Nanobody substitutions against RNA polymerase subunit sigma-70

The nanobody in these trials covers a mostly helical surface of RNA polymerase subunit sigma-70 from Alphaproteobacteria, where leucines and a tryptophan lie among arginines and small residues. The structures and every effect on binding are computed predictions, and nothing here has been measured.

Target sequence: MTGRIAKSPPAGRLYDELLVTLVQAGDRRAGERLAARWQPRLARTARRLLGDDEAALGVVQEAWLSILRGIGSLRDPSRFAPWAFGILRRRCADHIRKAQSARRHSGECTQEPIVAAMADEALAIREAFAALPADQRLAAQLFFVEGLTLAEIAEVQEVPVGTAKTRLFHARRKLKAALIGDDT

Starting nanobody: EVQLVESGGGLVQPGRSLTLSCAASGFTDGLIEEGWYRQAPGKQRELVALILNWVTNYADSVKGRFTISRDNAKNSIYLQMNSLRPEDTALYYCAKADLSRSSPDGREYDYWGQGTQVTVSS

Predicted starting complex, target first:
């Protein structure tokens, strides 16, 4: 609850591997530490995909239940990042499908929430990501914000690496156009 | 060997509250999923609430009315049941699963209590 900025050099990938291994062995404190490190990452990715802070929190809670129930089956702790984001992607997709079905049955209803004032740069970035198709938006989020490799992104999205590369290429072009005012 | 003992059941009027407790003997330090289930006469046992570390989940029928919590020092879980309804009448069981062990079949729990009866009568 006090980690507003990642000040210390992160233990990085090796520390997450240690925490995952300890959680698999039943260490309750390691679970809390893993959650503290990963909650912000999962939450901001869900917010990026869903555009709704409340929905994102709900989906992240569901993702954590799935993560904890499945972590014992994760054979390679070094693959935690793409594995966890894969779980999150599926929970977000389920939520989007349910929301679309509800809209069709209700007819009209949800007004877009009124956006509170934001700094101009933050709003522009948010709008640029929101304009991306969902697959490209996730690829860009995972690559530019979360620091995943193309191979890891392909694992998250369950596609060949070439497909992940193409998604990232298109996302980068669209983000550049939206944020810098480019031509094509 | 883990044994689970539920308590706190009883006969109450609709709209009232009860707190169920489940005390465990024998500790399992591990990734432990714990939950409350209920079974009404002639019906199958159903999940009411679960807790796994900090994550909770509730059946839709009880969401907003029931709260699960854990006291690690007493090795106990609790179910606070508010705004009780006649359809909440059931035998309530607590259960635990040690997820650190070899994967059990589905959502099966390793340990179950004997149950405590909750009757909500109008």
């Amino acid at each position: 609850m006090t980690g507003r900025i990642a000040k210390s050099p992160p233990a990085g990938r090796l520390y997450d591997e240690l925490l995952v291994t300890l959680v698999q062995a039943g260490d309750r404190r390691a679970g809390e530490r893993l959650a503290a490190r990963w909650q912000p990452r999962l939450a901001r990715t869900a917010r990026r995909l869903l555009g709704d802070d409340e929905a994102a929190l709900g989906v992240v809670q569901e993702a954590w239940l799935s993560i904890l129930r499945g972590i014992g089956s994760l054979r390679d702790p070094s693959r935690f990042a793409p594995w966890a984001f894969g779980i999150l992607r599926r929970r977000c997709a389920d939520h989007i499908r349910k929301a679309q079905s509800a809209r069709r049955h209700s007819g009209e209803c949800t007004q877009e929430p009124i956006v509170a004032a934001m700094a101009d740069e933050a709003l522009a970035i948010r709008e640029a990501f929101a304009a991306l198709p969902a697959d490209q938006r996730l690829a860009a989020q995972l690559f530019f914000v979360e620091g995943l490799t193309l191979a890891e992104i392909a694992e998250v999205q369950e596609v060949p690496v070439g497909t992940a590369k193409t998604r990232l290429f298109h996302a980068r072009r669209k983000l550049k156009a939206a944020l810098i005012g480019d031509d094509t | 060997e883990v044994q689970l003992v539920e308590s706190g059941g009883g006969l109450v009027q609709p709209g009232r509250s009860l707190t169920l407790s489940c005390a465990a003997s024998g500790f399992t330090d591990g990734l432990i999923e714990e939950g409350w289930y209920r079974q009404a006469p002639g019906k199958q046992r159903e999940l009411v609430a679960l807790i796994l570390n900090w994550v909770t989940n509730y059946a839709d029928s009880v969401k907003g009315r029931f709260t699960i919590s854990r006291d690690n020092a007493k090795n106990s879980i609790y179910l606070q049941m508010n705004s009780l309804r006649p359809e909440d009448t059931a035998l309530y069981y607590c259960a635990k699963a040690d997820l650190s062990r070899s994967s059990p079949d589905g959502r099966e729990y390793d340990y179950w209590g004997q149950g405590t009866q909750v009757t909500v009568s109008s």

Numbering runs sequentially along each chain and follows no antibody scheme. At the start, the binder's CDR2 loop lies against the target's Gly31, Ala35, Trp64, Leu65 and Leu68, while CDR1 and CDR3 meet the target's Arg69. Each trial makes one substitution in the incumbent, the best binder so far, and is judged against it.

1. What does Leu31Pro do in CDR1? It is predicted to be harmful. The leucine only brushes the target's Val23, Gly26, Leu68 and Ile71, yet with proline the binder has no reliable placement. Proline restricts the backbone and lacks an amide hydrogen, so it may distort the loop. The starting design remains the incumbent.

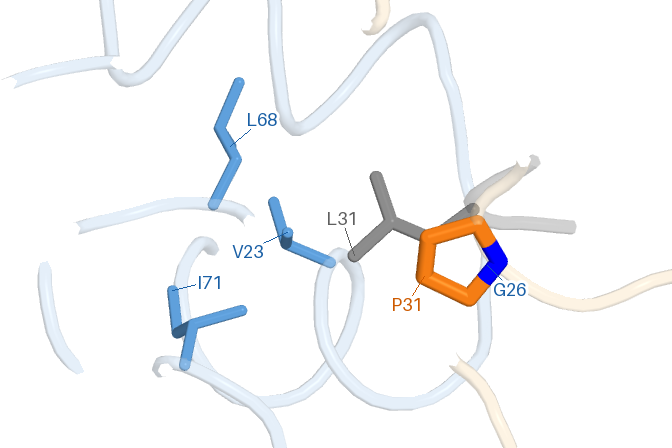
Leu31Pro is shown near the target's Val23, Gly26, Leu68 and Ile71, with the old side chain gray, the new one orange and target residues blue. Only one of the repeated predictions is pictured each time, with dashes for its possible hydrogen bonds; the text follows the consensus of the predictions, so the two can differ.

2. Does Asp29Ser, which removes a negative charge from CDR1, make a difference? The substitution is predicted to be harmless but brings no gain. Neither side chain keeps a steady hold on the target, which probably explains the indifference. Asp29 stays.

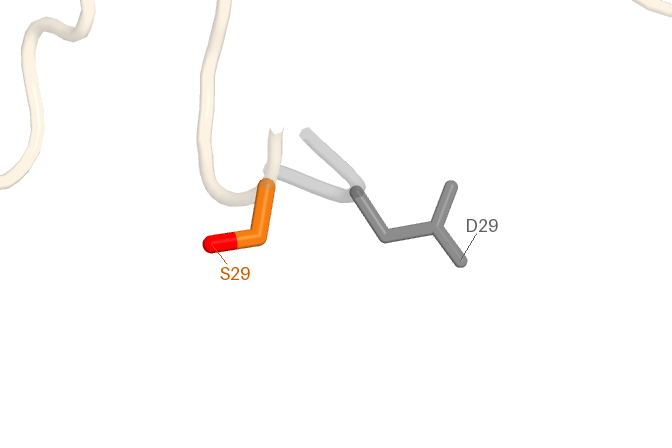
Asp29Ser is shown, with no target residue near enough to draw.

3. How does Arg107Gln fare in CDR3? It is predicted to be harmless, ranking about level with the incumbent. The arginine rests against the target's Arg69, bringing like charges together, whereas glutamine makes no lasting contact. Any relief from repulsion may be offset by the lost packing, and the incumbent is unchanged.

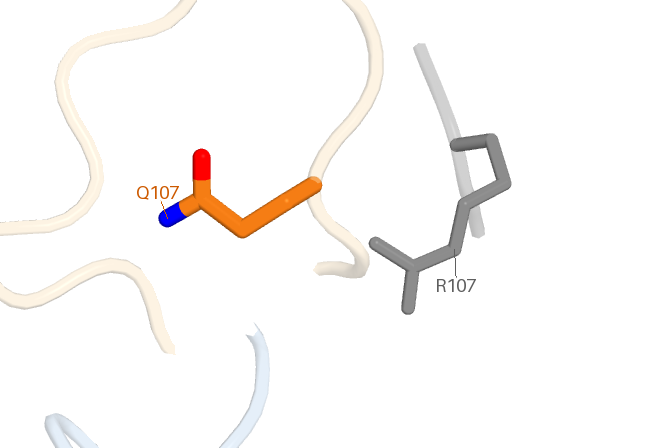
Arg107Gln is shown with the old binder laid onto the new pose and no target residue close enough to draw.

4. What follows from Val55Gln in CDR2? This substitution is predicted to be very harmful. Valine sits against the target's Trp64 and Leu65, while the glutamine variant cannot be placed with confidence. A polar amide probably suits this hydrophobic patch poorly, since it would give up water without finding good hydrogen-bond partners. The incumbent keeps valine.

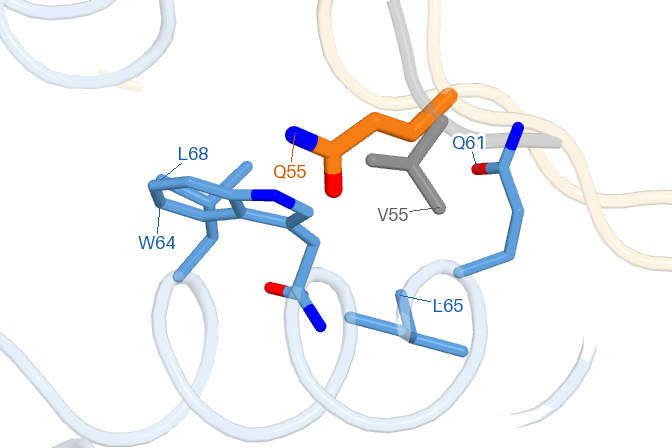
The Val55Gln variant is laid onto the earlier design's pose, beside the target's Gln61, Trp64, Leu65 and Leu68.

5. What does Arg107Val do in CDR3? It is predicted to be helpful, and the variant becomes the incumbent. Valine only grazes the target's Arg69 and removes the like charge beside it. Elsewhere, the binder's Leu52 gains packing against that arginine, and its Ser102 and Pro104 form backbone hydrogen bonds to the target's Ser73 and Ser66, respectively. Glutamine also removes the charge but gives no benefit, so valine's compact, branched shape may be what helps the loop settle.

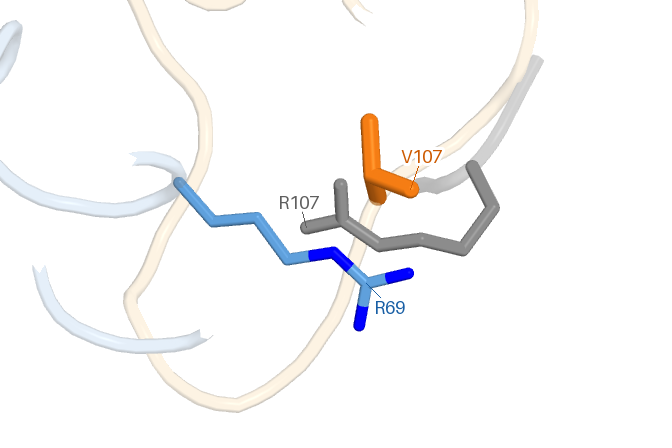
Arg107Val is shown beside the target's Arg69.

6. Does the added methyl group of Ser103Thr matter in CDR3? The change is predicted to be harmless, with no advantage. Serine and threonine both skim the target's Arg69 and Gly70, so the methyl seems to find nothing further to rest on. Ser103 is retained.

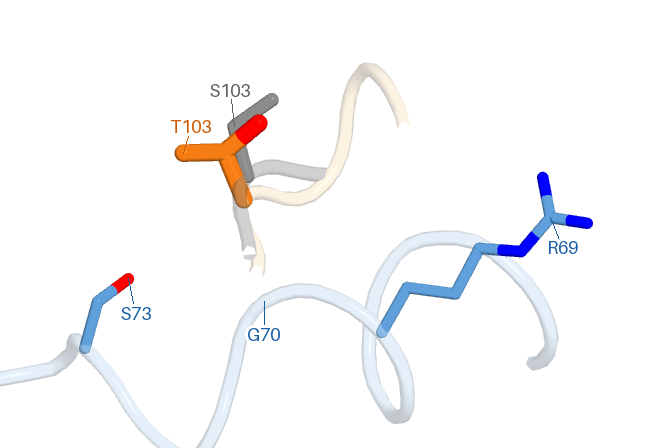
Ser103Thr is shown near the target's Arg69, Gly70 and Ser73.

7. What happens when Asp105Glu lengthens an acidic side chain in CDR3? The prediction is a harmless change, and the incumbent stands. Aspartate forms a salt bridge with the target's Arg91, whereas glutamate has no consistent partner. That bridge therefore appears to contribute little, as is common for charge pairs exposed to water.

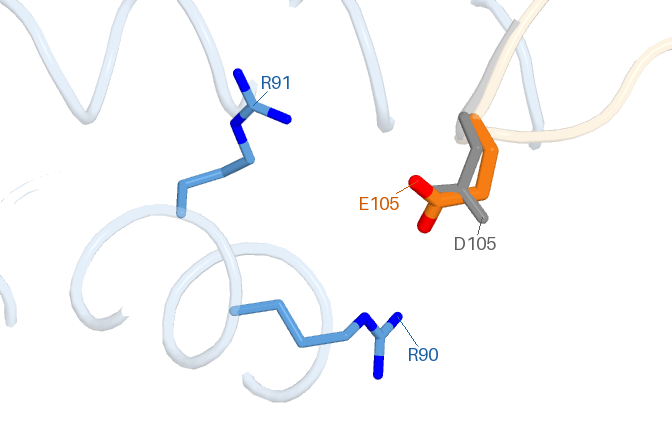
Asp105Glu is shown with the target's Arg90 and Arg91.

8. How does the binder respond to Val107Gly? Removing this CDR3 side chain is predicted to be harmful. The light contact with the target's Arg69 disappears, as do the backbone hydrogen bonds from the binder's Ser102 and Pro104 and the packing of Pro104 against the target's Ser66. Those same bonds arrive with valine, which suggests that it supports a loop shape that flexible glycine does not. Val107 stays.

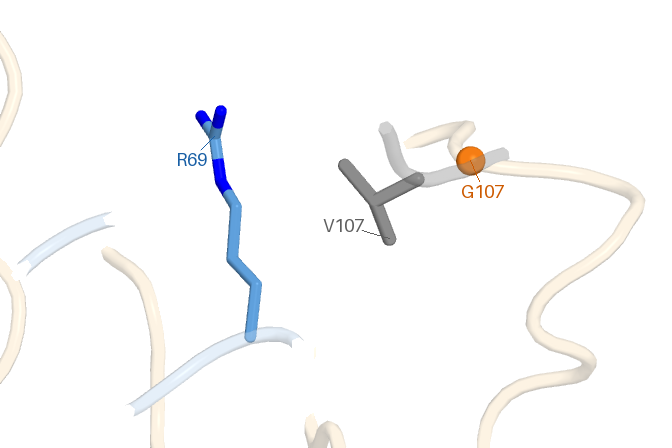
Val107Gly is shown next to the target's Arg69.

9. What is the effect of Leu52Asn in CDR2? It is predicted to be severely harmful. Leucine lies across the target's Leu65, Leu68 and Arg69. With asparagine, the binder takes a different pose, and the new side chain hydrogen-bonds to the backbone of the target's Phe144. The side chains are similar in size, so the loss of hydrophobic character is the likely cause. Leu52 is kept.

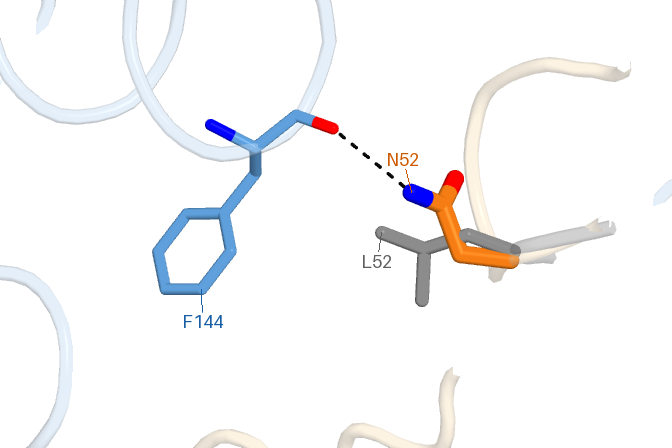
Leu52Asn is shown near the target's Phe144, with the old binder laid onto the new pose.

10. What comes of Glu33Asp, which shortens a CDR1 side chain but keeps its charge? The shorter residue is predicted to be harmful. Both acids form a salt bridge with the target's Arg69, and the variant even adds packing of the binder's Asn53 and Trp54 against the target's Arg28 and Glu32, respectively. The contacts do not explain the decline. The incumbent retains Glu33.

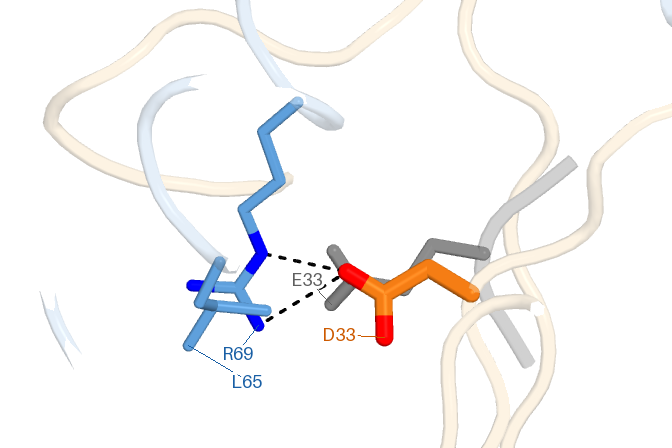
Glu33Asp is shown with the target's Leu65 and Arg69.

11. Where does Ser102Gly in CDR3 leave the design? It is predicted to be very helpful, and this variant takes over as the incumbent. The backbone hydrogen bond to the target's Ser73 survives, and the binder's Ser103 gains a backbone-to-backbone hydrogen bond with the target's Arg69. Glycine allows backbone angles that are difficult for serine, which may let the loop fit the helix more closely. The salt bridge from the binder's Asp105 to the target's Arg91 is lost, consistent with its small role in trial 7.

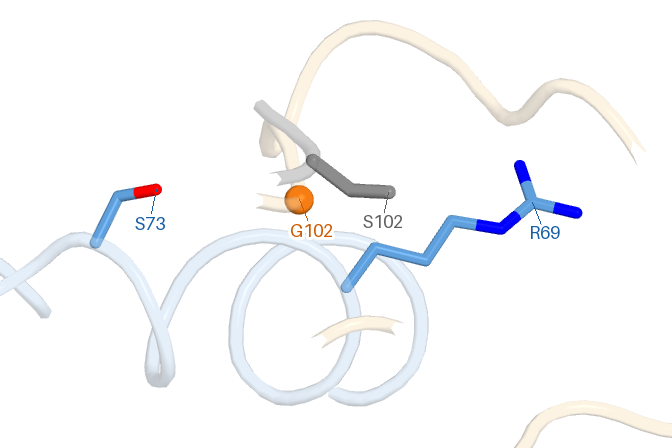
Ser102Gly is shown beside the target's Arg69 and Ser73.

12. How does Val55Leu fare in CDR2? Leucine is predicted to be helpful and is carried forward in the new incumbent. Packing shifts from the target's Trp64 and Leu65 to its Leu65 and Leu68. The binder's Asn53 now also rests on that Leu68 and hydrogen-bonds to the backbone of the target's Asp27, while the binder's Trp54 bonds to the backbone of the target's Gly31. Taken with Val55Gln, this suggests that extra reach is useful here if the side chain stays hydrophobic.

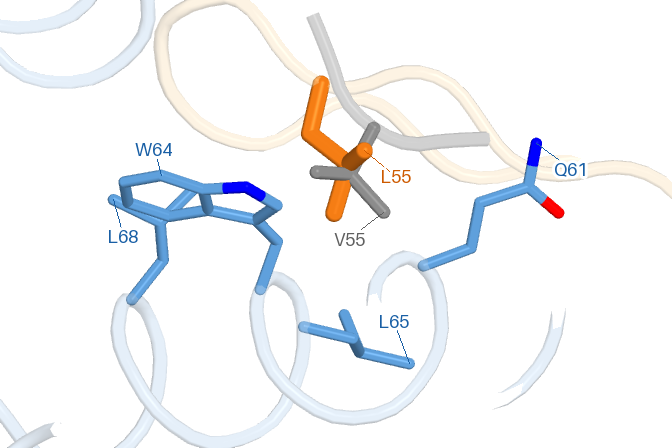
Val55Leu is shown with the target's Gln61, Trp64, Leu65 and Leu68.

13. Does Arg101Ser, which removes a long, charged side chain from CDR3, alter the ranking? It is predicted to be harmless, leaving the ranking about the same. Either residue makes only glancing contact with the target's Ser73, so neither length nor charge seems important here. The incumbent keeps Arg101.

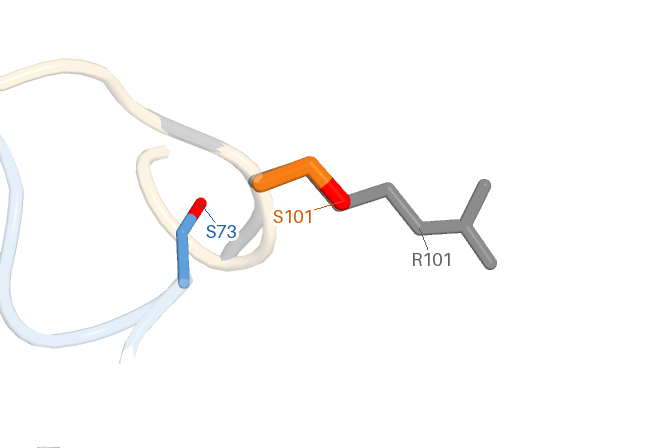
Arg101Ser is shown near the target's Ser73.

14. What happens when Gly30Trp puts a large ring into CDR1? The result is predicted to be harmful. Glycine lightly touches the target's Ala25 and Gly26, but tryptophan finds no stable contact. Although the binder's Leu55 gains packing against the target's Trp64, its Leu52 loses packing against the target's Arg69, and its Asn53 and Trp54 lose their hydrogen bonds to the target's backbone. Added bulk or reduced flexibility may be shifting CDR2. Gly30 remains.

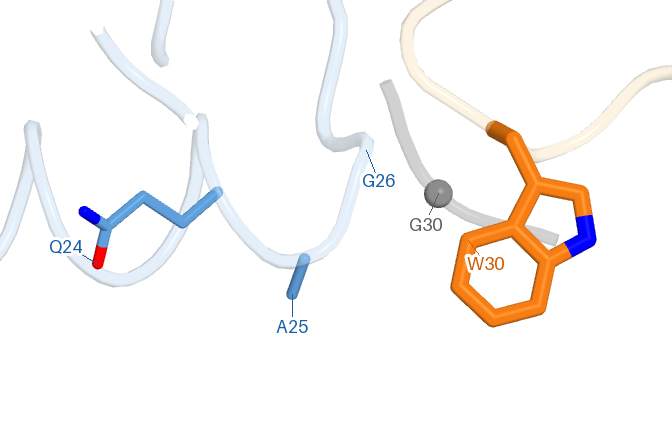
Gly30Trp is shown beside the target's Gln24, Ala25 and Gly26.

15. What does the same ring do one position along, in Leu31Trp? It too is predicted to be harmful. Tryptophan presses against the target's Val23, Gly26, Leu68 and Ile71, which leucine only brushes, and hydrogen-bonds to the backbone of that Leu68. Meanwhile, the binder's Asn53 trades its bond to the backbone of the target's Asp27 for bonds to the backbones of Arg28 and Glu32, and the binder's Thr56 gains a backbone bond to the target's Gln61. The binder's Asn53 and Trp54 also lose packing against the target's Leu68 and Gly31, respectively. This rearrangement of CDR2 may cost more than the new contacts return, and Leu31 stays.

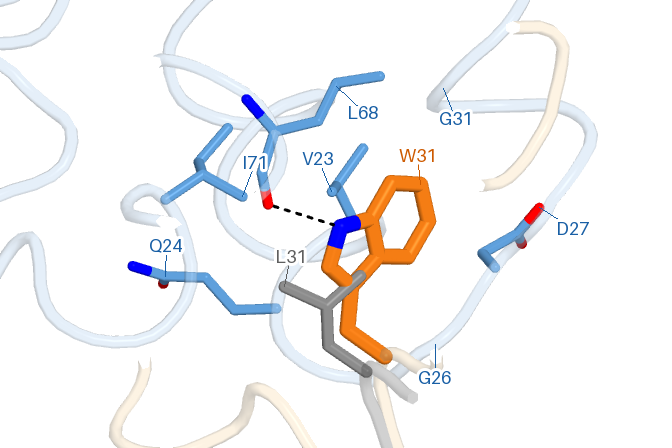
Leu31Trp is shown among target residues including Val23, Gly26, Leu68 and Ile71.

16. What is the effect of Gly106Ala in CDR3? Alanine is predicted to be harmless, though no improvement. Glycine's faint contact with the target's Arg69 disappears, apparently at little cost, and the loop seems to have room for a methyl group. The incumbent is unchanged.

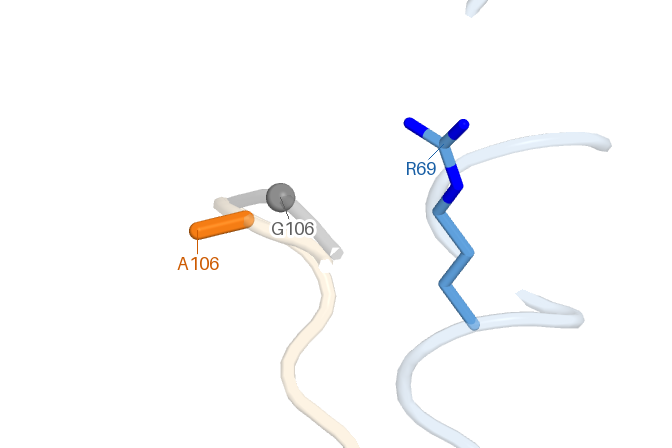
Gly106Ala is shown near the target's Arg69.

The best design overall comes from trial 12 and carries Val55Leu, Ser102Gly and Arg107Val. It ranks far above the start in the predictions, and its interface is modelled with confidence.

Final nanobody: EVQLVESGGGLVQPGRSLTLSCAASGFTDGLIEEGWYRQAPGKQRELVALILNWLTNYADSVKGRFTISRDNAKNSIYLQMNSLRPEDTALYYCAKADLSRGSPDGVEYDYWGQGTQVTVSS

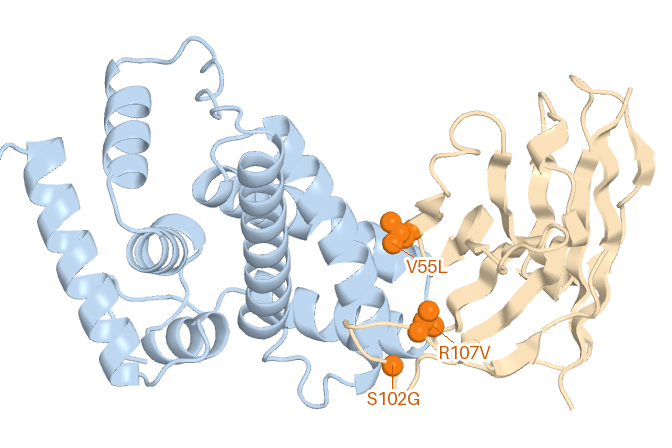
The whole final complex is shown with the target pale blue, the binder pale orange and the side chains that differ from the start as orange spheres.

Against this target, the predictions favor a hydrophobic CDR2 face, in which the binder's Leu50, Leu52, Trp54 and Leu55 cover the target's Trp64, Leu65 and Leu68. Leucine is preferred to valine at binder position 55, and the neighboring Asn53 and Trp54 add hydrogen bonds to the target's backbone. Around the target's Arg69, the favored binder offers glutamate at 33 for a salt bridge and nonpolar side chains at 52, 99 and 107 for packing. In CDR3, glycine at 102 and valine at 107 appear to help the backbone of residues 102 to 104 bond to the target's Ser73, Arg69 and Ser66.

The substitutions tried at binder positions 29, 101, 103, 105 and 106 make little predicted difference. The predictions disfavor tryptophan at 30 or 31, proline at 31, aspartate at 33 and glycine at 107, and they weigh most heavily against polar amides in place of the hydrophobic side chains at 52 and 55.